The target was a tyrosine-protein phosphatase domain-containing protein from Strongyloidea, possibly a single domain of it.

Target sequence: MTMNDCRLPQNLNKNRYRDVCPYDATRVHLVSSPNGDYINANYVNMEIPSSGIVNRYIACQGPLAHTSADHWLMVWEQLCTHIVMLTTTIERGRAKCHQYWPRLHESHEYGRLLVTCIRDRETPNCSYREFAVKDRTVRY

Starting binder, a minibinder of 85 residues and the first reference: DRTRRLRMLQFNEDLQDLLSFFGRDGRAEPRSGDDLVLRISARRRRKSNIVFTLEIEDEDGSRAPFVFVFDEDERELTLVARRRR

This is the structural model for those sequences.
Amino acid sequence: MTMNDCRLPQNLNKNRYRDVCPYDATRVHLVSSPNGDYINANYVNMEIPSSGIVNRYIACQGPLAHTSADHWLMVWEQLCTHIVMLTTTIERGRAKCHQYWPRLHESHEYGRLLVTCIRDRETPNCSYREFAVKDRTVRY
Amino acid sequence: DRTRRLRMLQFNEDLQDLLSFFGRDGRAEPRSGDDLVLRISARRRRKSNIVFTLEIEDEDGSRAPFVFVFDEDERELTLVARRRR
């Protein structure tokens, strides 16, 4: 299994850490990104034994400020319904992940996608958010 | 209309602190007026690897299991799930 695409010159600045790469064989390919098809993300298939259903997941790095639009494009193109974040934007005084989502009732443009936060609820252990994601290129 | 709904769950602590809170077979706090139920368990497979199982119950009662492997030493992973209906 190779990880050559991660190290291409045009992709170097898309990685949070130079030594954390997806395999070429399983990486997600962006279809309509103006920045090329690379994102630091890969498919993970998980079979649920009792049902015989294989769930398809994507594992990805925490987005950088300049890769946030590609992250939302991946979510859109892959028909994702949920994001689970395992880290905060700041951990022990260090930035760990860019805040790539709008705050409650705000909207932000990520490339061709308009993302609006429509629900934000906190529990002691986690924050739960809902977003409306709209493709701005379709008006009818 | 090209509008879709996306749900995000963000843990409020780093993973190490969160694992201390939940333990190896811990549960997330039950819903308090929410439409979200979390079931979390973790087990150490190797010195630096923890298998993290998360189950989210959606507002229609369906469950979406997430399983991921975390390298405790440093790497972040955001798991994005494609849910079947």

Every structure and every binding outcome described here was computed, not measured.

## Candidate 1: Asp1 to Asn

With Asp1 to Asn, the binder was predicted to bind the target just as before, and the reference stayed as it was. Residue 1 sits in the loop at the binder's start. Asp1 had only grazed the target's Lys134, and Asn1 made no lasting contact. Elsewhere, the binder's Asp17 lost its salt bridge with the target's Arg92. The mutation removed a negative charge near a lysine, but that contact was probably too slight to matter.

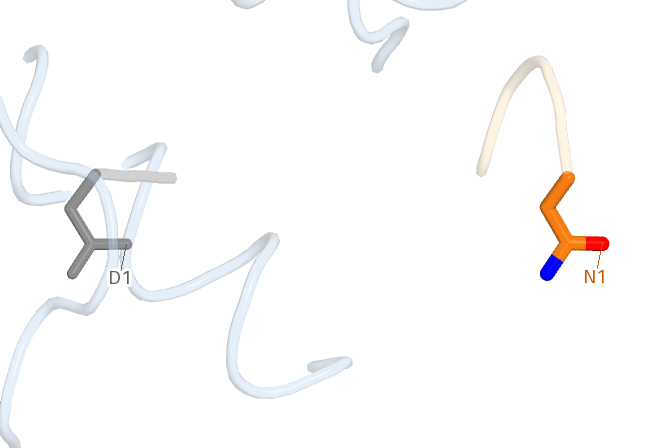
Close-up of Asp1 to Asn, with the old side chain in gray, the new one in orange and the old binder laid onto the new pose; no target residue is close enough to be drawn. Here and below, any dashes link polar atoms that lie close in one sampled model; some don't hold up in repeat predictions, and the text doesn't count them.

## Candidate 2: Val80 to Leu

Val80 to Leu, applied to this binder, was expected to yield a binder equivalent to the reference, which was kept. Position 80 lies in strand 6. Val80 paired through its backbone with the target's Ile58 and lay against Cys80 and Ile83. Leu80 kept all of this and also reached Ile58, Cys60, Met74 and Val75. The larger side chain suited these largely nonpolar surroundings, yet the added contact brought no predicted gain, and the contacts do not explain why.

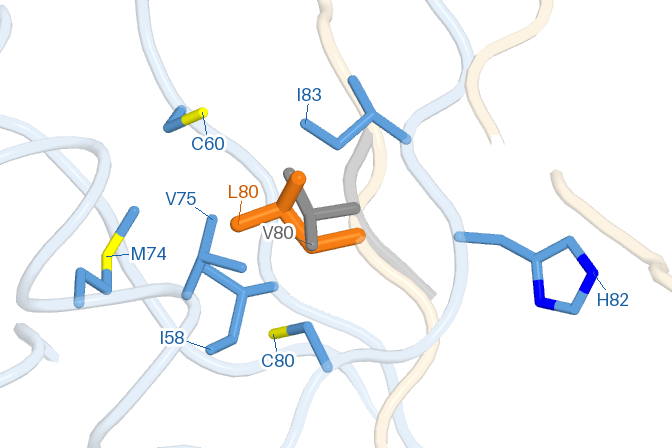
Close-up of Val80 to Leu, with the target's Ile58, Cys60, Met74, Val75, Cys80, His82 and Ile83.

## Candidate 3: Glu13 to Leu, Leu18 to Ile and Glu29 to Lys

If Glu13 to Leu, Leu18 to Ile and Glu29 to Lys were adopted together, the target was predicted to be held equally tightly. The reference did not change. At the end of strand 1, Glu13 had brushed the target's Thr88; Leu13 lightly met Leu86, Thr87, Thr88 and Thr89. In helix 1, Ile18 gained a faint touch on Thr88 where Leu18 had none. Residue 29, in a loop, stayed clear of the target both times. The binder also shifted in its predicted pose. All three positions appeared peripheral, which may be why so little changed.

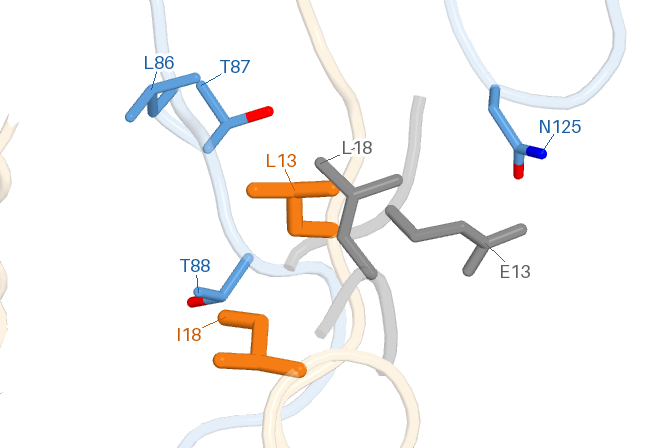
Close-up of Glu13 to Leu and Leu18 to Ile, with the target's Leu86, Thr87, Thr88 and Asn125.

## Candidate 4: Glu76 to Arg

With Glu76 to Arg, the binder was predicted to bind the target more avidly, and this candidate became the reference. Residue 76 is in the loop before strand 6. Glu76 had made only a glancing contact with the target's Thr87. Arg76 lay against Val20, Cys60 and Gln61 and hydrogen-bonded to Asn40 and Asn42. A long, polar side chain seems well matched to the two asparagines. The pose moved as well, and the binder's Asp35 formed a salt bridge with the target's Arg121, so the new arginine contacts may not account for the whole gain.

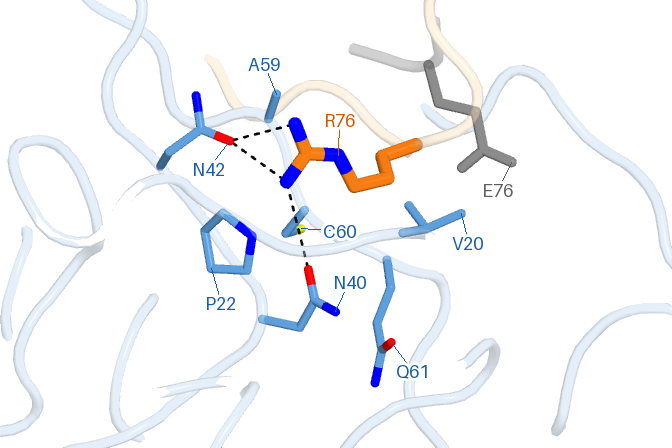
Close-up of Glu76 to Arg, the old binder laid onto the new pose, with the target's Val20, Pro22, Asn40, Asn42, Ala59, Cys60 and Gln61.

## Candidate 5: Leu9 to Gln and Arg76 to Lys

Leu9 to Gln and Arg76 to Lys, applied together to this binder, were expected to yield a looser binder, so the reference was retained. In strand 1, Gln9 preserved the backbone pairing with the target's Ile83 and Met85 and the contact with Cys126, but lost Tyr128. In the loop, Lys76 still met Val20 and hydrogen-bonded to Asn42, but gave up Cys60, Gln61 and Asn40. Both sites lost contacts, one by becoming more polar and the other by exchanging one positive side chain for another. Their shares could not be separated.

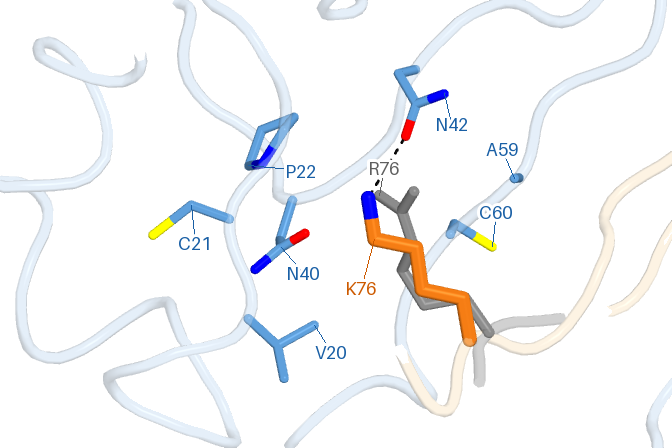
Close-up of Arg76 to Lys, with the target's Val20, Cys21, Pro22, Asn40, Asn42, Ala59 and Cys60.

## Candidate 6: Gly33 to Pro

If Gly33 to Pro were adopted, the target was predicted to be held more weakly. The reference remained in place. Gly33 sat in a loop away from the target, and Pro33 only skimmed Leu86 and Thr87. The larger change was a shift of the whole pose. The binder's Gln10 lost contact with the target's Trp101, and Asp35 lost its salt bridge with Arg121, while Arg7 gained one with Glu130. The contacts at position 33 itself do not explain the decline; the losses elsewhere may have contributed.

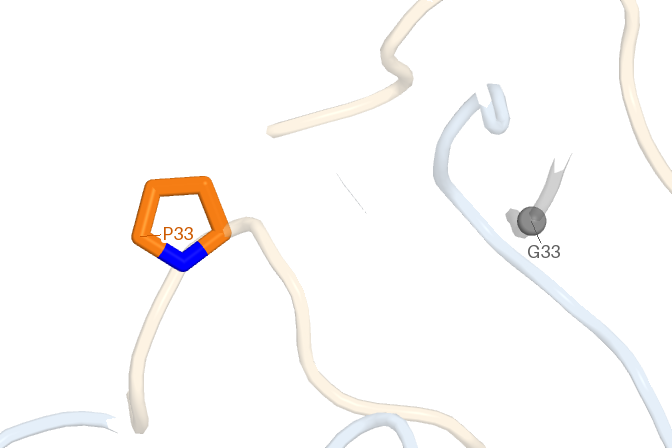
Close-up of Gly33 to Pro, the old binder laid onto the new pose; no target residue is close enough to be drawn.

## Candidate 7: Arg45 to His, Phe66 to Met and Thr78 to Gln

With Arg45 to His, Phe66 to Met and Thr78 to Gln, the binder was predicted to bind the target more avidly, and all three mutations were carried forward. Position 45, in strand 3, lacked a lasting target contact before and after. In strand 5, Met66 kept Phe66's contact with the target's His82. In strand 6, Thr78 had lightly touched Ile58, Ala59, Ile83 and Val84, whereas Gln78 paired through its backbone with Val84. That pairing was the clearest local gain, but the mutations were not tested apart, so none can be credited alone.

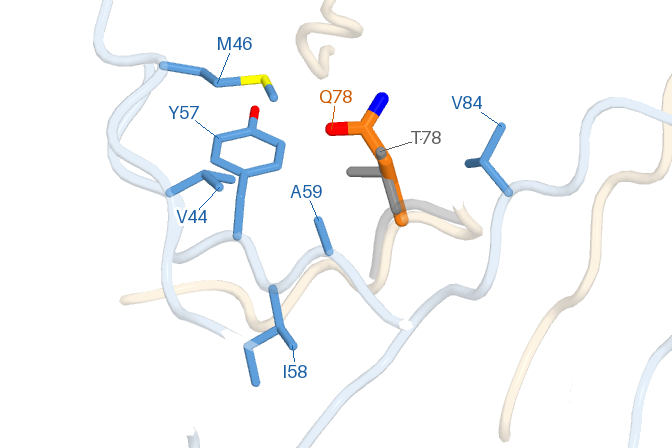
Close-up of Thr78 to Gln, with the target's Val44, Met46, Tyr57, Ile58, Ala59 and Val84.

## Candidate 8: Met8 to Val

Met8 to Val, applied to this binder, was expected to yield a tighter binder, which became the reference. Position 8 is in strand 1. Met8 had lain against the target's Ile83, Met85, Tyr100, Trp101, Arg129 and Phe131. The smaller Val8 kept Ile83, Met85 and Phe131, along with the backbone pairing to Arg129, but let go of the rest. Meanwhile, the binder's Gln10 regained contact with Trp101. Valine evidently retained the nonpolar core of the contact, though this does not explain why it did better than methionine.

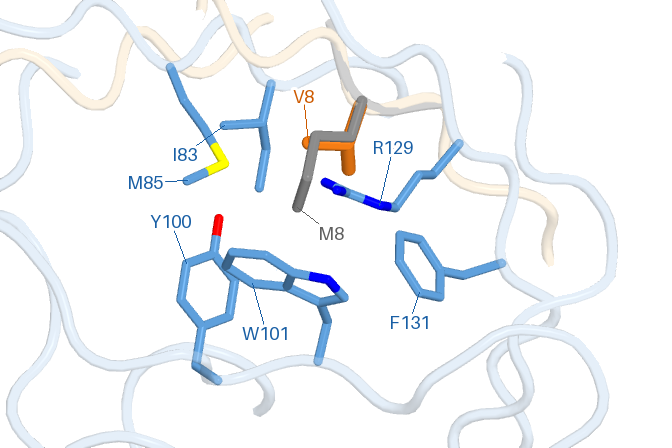
Close-up of Met8 to Val, with the target's Ile83, Met85, Tyr100, Trp101, Arg129 and Phe131.

## Candidate 9: Arg75 to Leu

If Arg75 to Leu were adopted, the target was predicted to be held more weakly, so the reference was unchanged. Residue 75 neighbors Arg76 in the loop before strand 6. Arg75 had formed a salt bridge with the target's Asp19 and lain against Val20. Leu75 kept the valine but, being uncharged, could not keep the salt bridge. That loss is a likely reason for the decline, although Gln10 also lost its contact with Trp101.

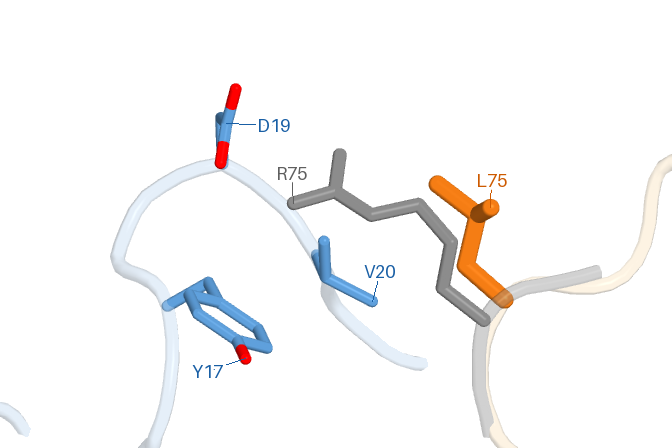
Close-up of Arg75 to Leu, with the target's Tyr17, Asp19 and Val20.

## Candidate 10: Arg7 to Glu and Phe52 to Arg

With Arg7 to Glu and Phe52 to Arg, the binder was predicted to bind the target far less avidly, and neither mutation was kept. In strand 1, Arg7 had formed a salt bridge with the target's Glu130. Glu7 kept the backbone pairing with Thr81 and Ile83 and hydrogen-bonded to His82 and Tyr128, but the salt bridge was gone. In strand 4, Phe52 had rested on Val84 and Leu86, contacts that Arg52 lost. Reversing the charge near Glu130 and replacing a nonpolar side chain with a charged one were both plausible causes, and they could not be told apart.

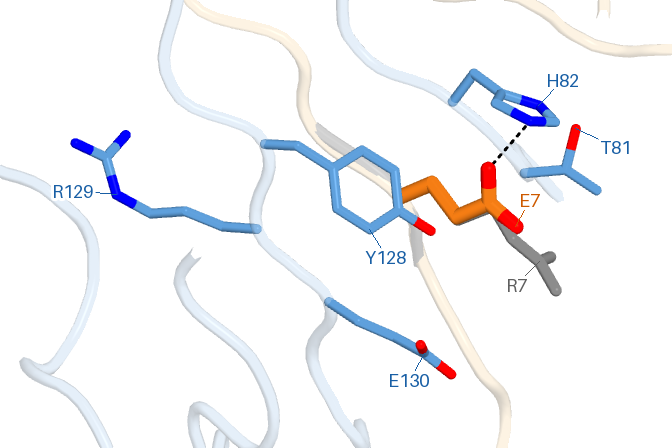
Close-up of Arg7 to Glu, with the target's Thr81, His82, Tyr128, Arg129 and Glu130.

## Candidate 11: Ile56 to Val

Ile56 to Val, applied to this binder, was expected to yield a looser binder, and the reference stood. Position 56 is in strand 4, where both side chains lay against the target's Tyr128. Valine is smaller, but the listed contact was the same. Elsewhere, the binder's Phe11 lost Cys126, Phe52 lost Val84, and Leu15 lost its backbone pairing with Thr87. The contact at position 56 therefore does not explain the result.

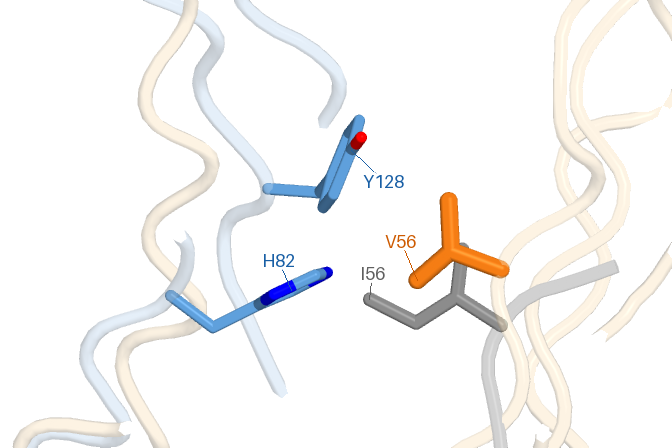
Close-up of Ile56 to Val, with the target's His82 and Tyr128.

## Candidate 12: Asn12 to Leu, Phe68 to Trp and Arg85 to Asp

If Asn12 to Leu, Phe68 to Trp and Arg85 to Asp were adopted, the target was predicted to be held more weakly. The reference was kept. In strand 1, Leu12 retained the backbone pairing with the target's Asn125 and added contacts with Glu122 and Cys126. In strand 5, Trp68 kept Val84 but lost Tyr57. In the last loop, Arg85 had sat near the like-charged Arg56, while Asp85 made no lasting contact. More contact at position 12 did not rescue the set, and the cause could not be assigned to one mutation.

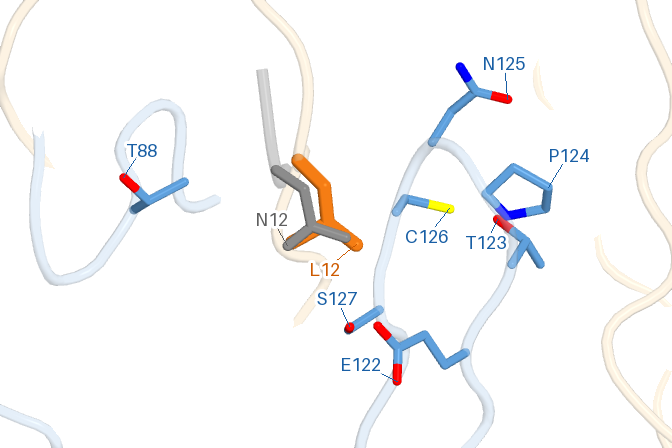
Close-up of Asn12 to Leu, with the target's Thr88, Glu122, Thr123, Pro124, Asn125, Cys126 and Ser127.

## Candidate 13: Leu36 to Glu

With Leu36 to Glu, the binder was predicted to bind the target less avidly, so the mutation was dropped. Leu36, in a loop, had rested against the target's Tyr128; Glu36 held no steady contact. Exchanging a nonpolar side chain for a charged one probably cost this contact with the aromatic ring. The binder's Leu9 also came away from Tyr128.

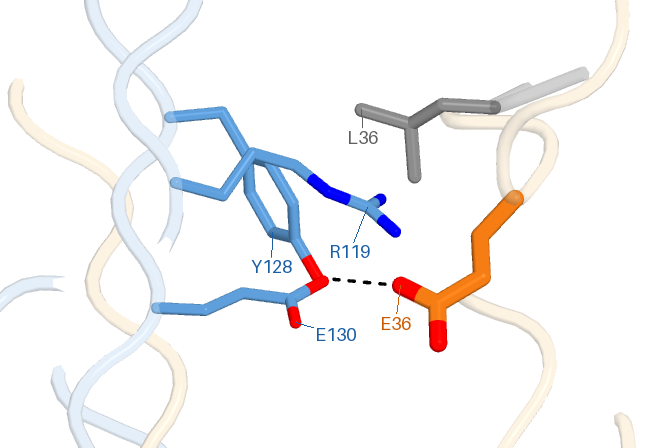
Close-up of Leu36 to Glu, with the target's Arg119, Tyr128 and Glu130.

## Candidate 14: Leu9 to Ile and Phe52 to Trp

Leu9 to Ile and Phe52 to Trp, applied to this binder, were expected to yield a much looser binder, and the reference was unchanged. Ile9 reproduced every contact of Leu9: backbone pairing with the target's Ile83 and Met85, and side-chain contact with Cys126 and Tyr128. Trp52, however, lost Phe52's hold on Val84 and Leu86. Its larger ring system may not have fitted there, but the paired mutations leave that unproven.

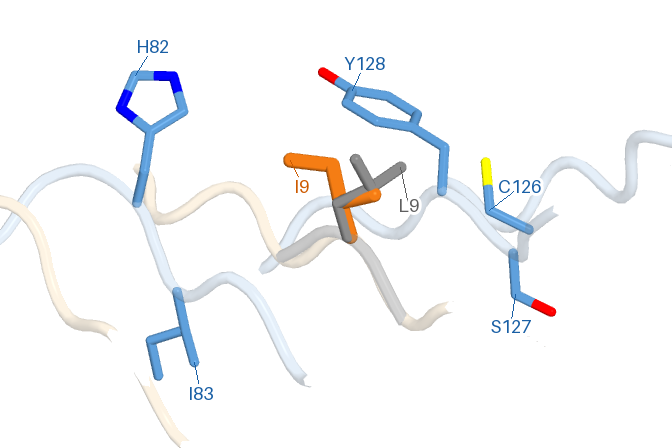
Close-up of Leu9 to Ile, with the target's His82, Ile83, Cys126, Ser127 and Tyr128.

## Candidate 15: Phe22 to Ile, Leu77 to Glu and Val80 to Glu

If Phe22 to Ile, Leu77 to Glu and Val80 to Glu were adopted, the target was predicted to be held far more weakly. None was carried forward. In helix 1, Phe22's slight touch on the target's Asn125 vanished. In the loop before strand 6, Leu77 had paired through its backbone with Cys60 and Leu86 and lain against Leu86 and Thr88. In strand 6, Val80 had paired with Ile58 and met Ile58, Cys80 and Ile83. Both glutamates lost all of these contacts, and the pose shifted. Placing negative charge among nonpolar residues probably contributed, though the shares remain unknown.

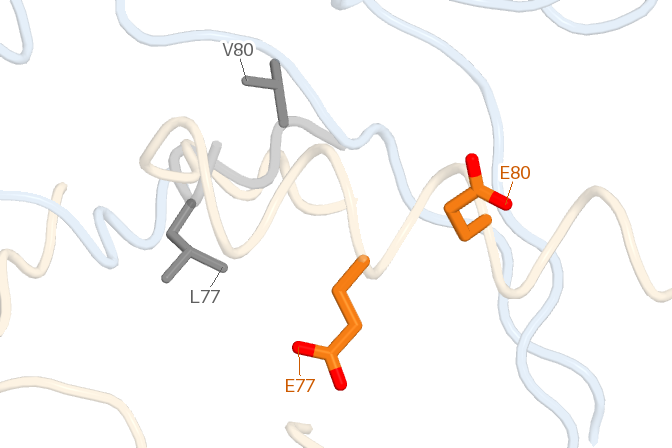
Close-up of Val80 to Glu and Leu77 to Glu, the old binder laid onto the new pose; no target residue is close enough to be drawn.

## Candidate 16: Phe21 to Leu and Pro65 to Val

With Phe21 to Leu and Pro65 to Val, the binder was predicted to bind the target more avidly, and the pair entered the reference. In helix 1, Leu21 touched the target's Asn125 more lightly than Phe21 had. Position 65, in strand 5, had no steady contact either way. Elsewhere, the binder's Arg7 gained contact with Glu130 and Asp58 hydrogen-bonded to Tyr128, while Leu6 lost Phe131. The contacts at the mutated positions do not explain the gain, and the two mutations were not separated.

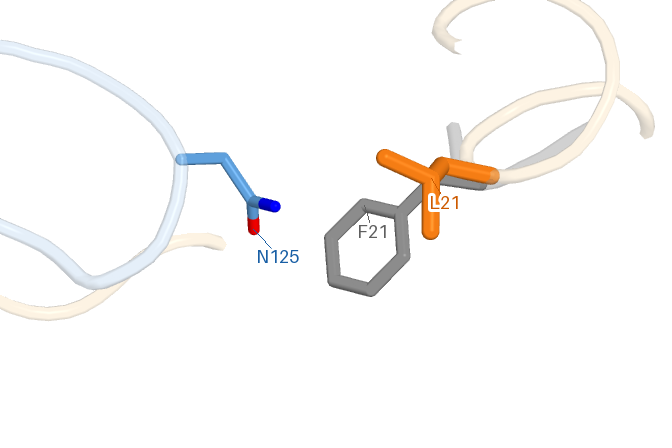
Close-up of Phe21 to Leu, with the target's Asn125.

## Candidate 17: Asp14 to Ala

Asp14 to Ala, applied to this binder, was expected to yield a looser binder, so Asp14 was kept. This loop residue had sat near the target's Glu91, a like charge. Ala14 removed that repulsion and lightly touched Leu86 and Glu91, which might have been expected to help. The local contacts do not explain the decline. Elsewhere, the binder's Val67 lost Ile48, and Ala81 lost a backbone hydrogen bond to Thr81.

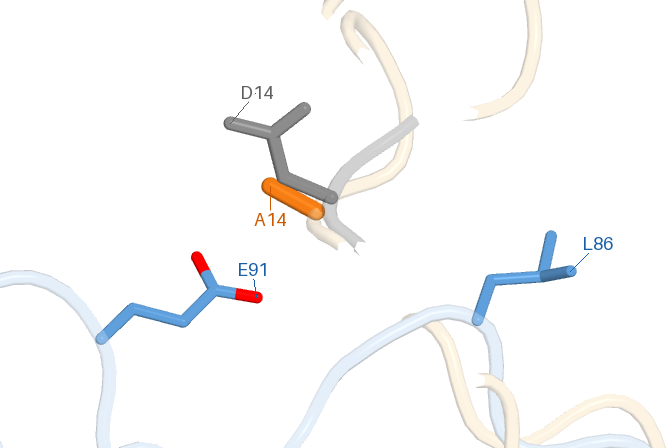
Close-up of Asp14 to Ala, with the target's Leu86 and Glu91.

## The final reference

The best design overall was candidate 16, predicted to bind far better than the starting binder. It carried Met8 to Val, Phe21 to Leu, Arg45 to His, Pro65 to Val, Phe66 to Met, Glu76 to Arg and Thr78 to Gln.

Final binder sequence: DRTRRLRVLQFNEDLQDLLSLFGRDGRAEPRSGDDLVLRISARRHRKSNIVFTLEIEDEDGSRAVMVFVFDEDERRLQLVARRRR

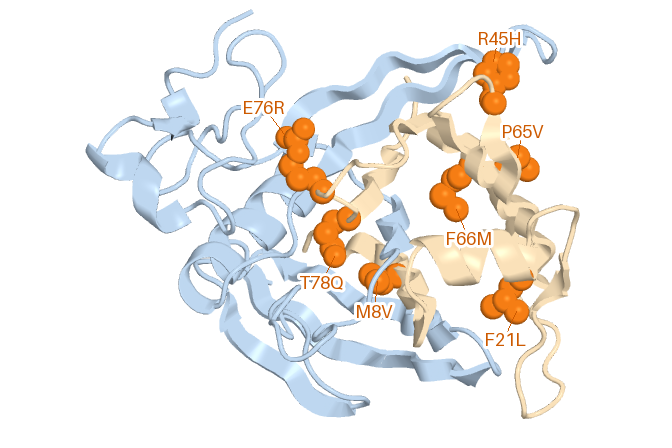
The whole final complex, with the target in pale blue, the binder in pale orange and the side chains that differ from the start as orange spheres.

## What this target wants from a binder

The predictions favored a binder whose strand 1 pairs with the target's strands while its side chains alternate in role. Leu6, Val8 and Leu9 supplied nonpolar contact, and valine was favored over methionine at position 8. Arg7 met Glu130; a glutamate there was part of a much weaker candidate, though Phe52 changed with it.

The loop before strand 6 called for positive charge. Arg75 was favored for Asp19, and Arg76 for Val20, Cys60, Gln61 and Asn42. Lysine at position 76 appeared in a weaker candidate, but alongside a change at Leu9.

Nonpolar side chains were favored at positions 36 and 80. Valine and leucine performed equally at position 80, while glutamate there belonged to a much weaker set that also placed glutamate at position 77. Phe52 looked worth keeping: both replacements lost Val84 and Leu86 in much weaker candidates, each with a second mutation. Ile56 was favored over valine, Gly33 over proline and Asp14 over alanine, for reasons the local contacts do not show.

Above all, the predictions advised against putting acidic side chains into the nonpolar patches or giving up the arginines that face the target's acids. Extra contact alone was no guarantee of a gain, as leucine at position 80 showed.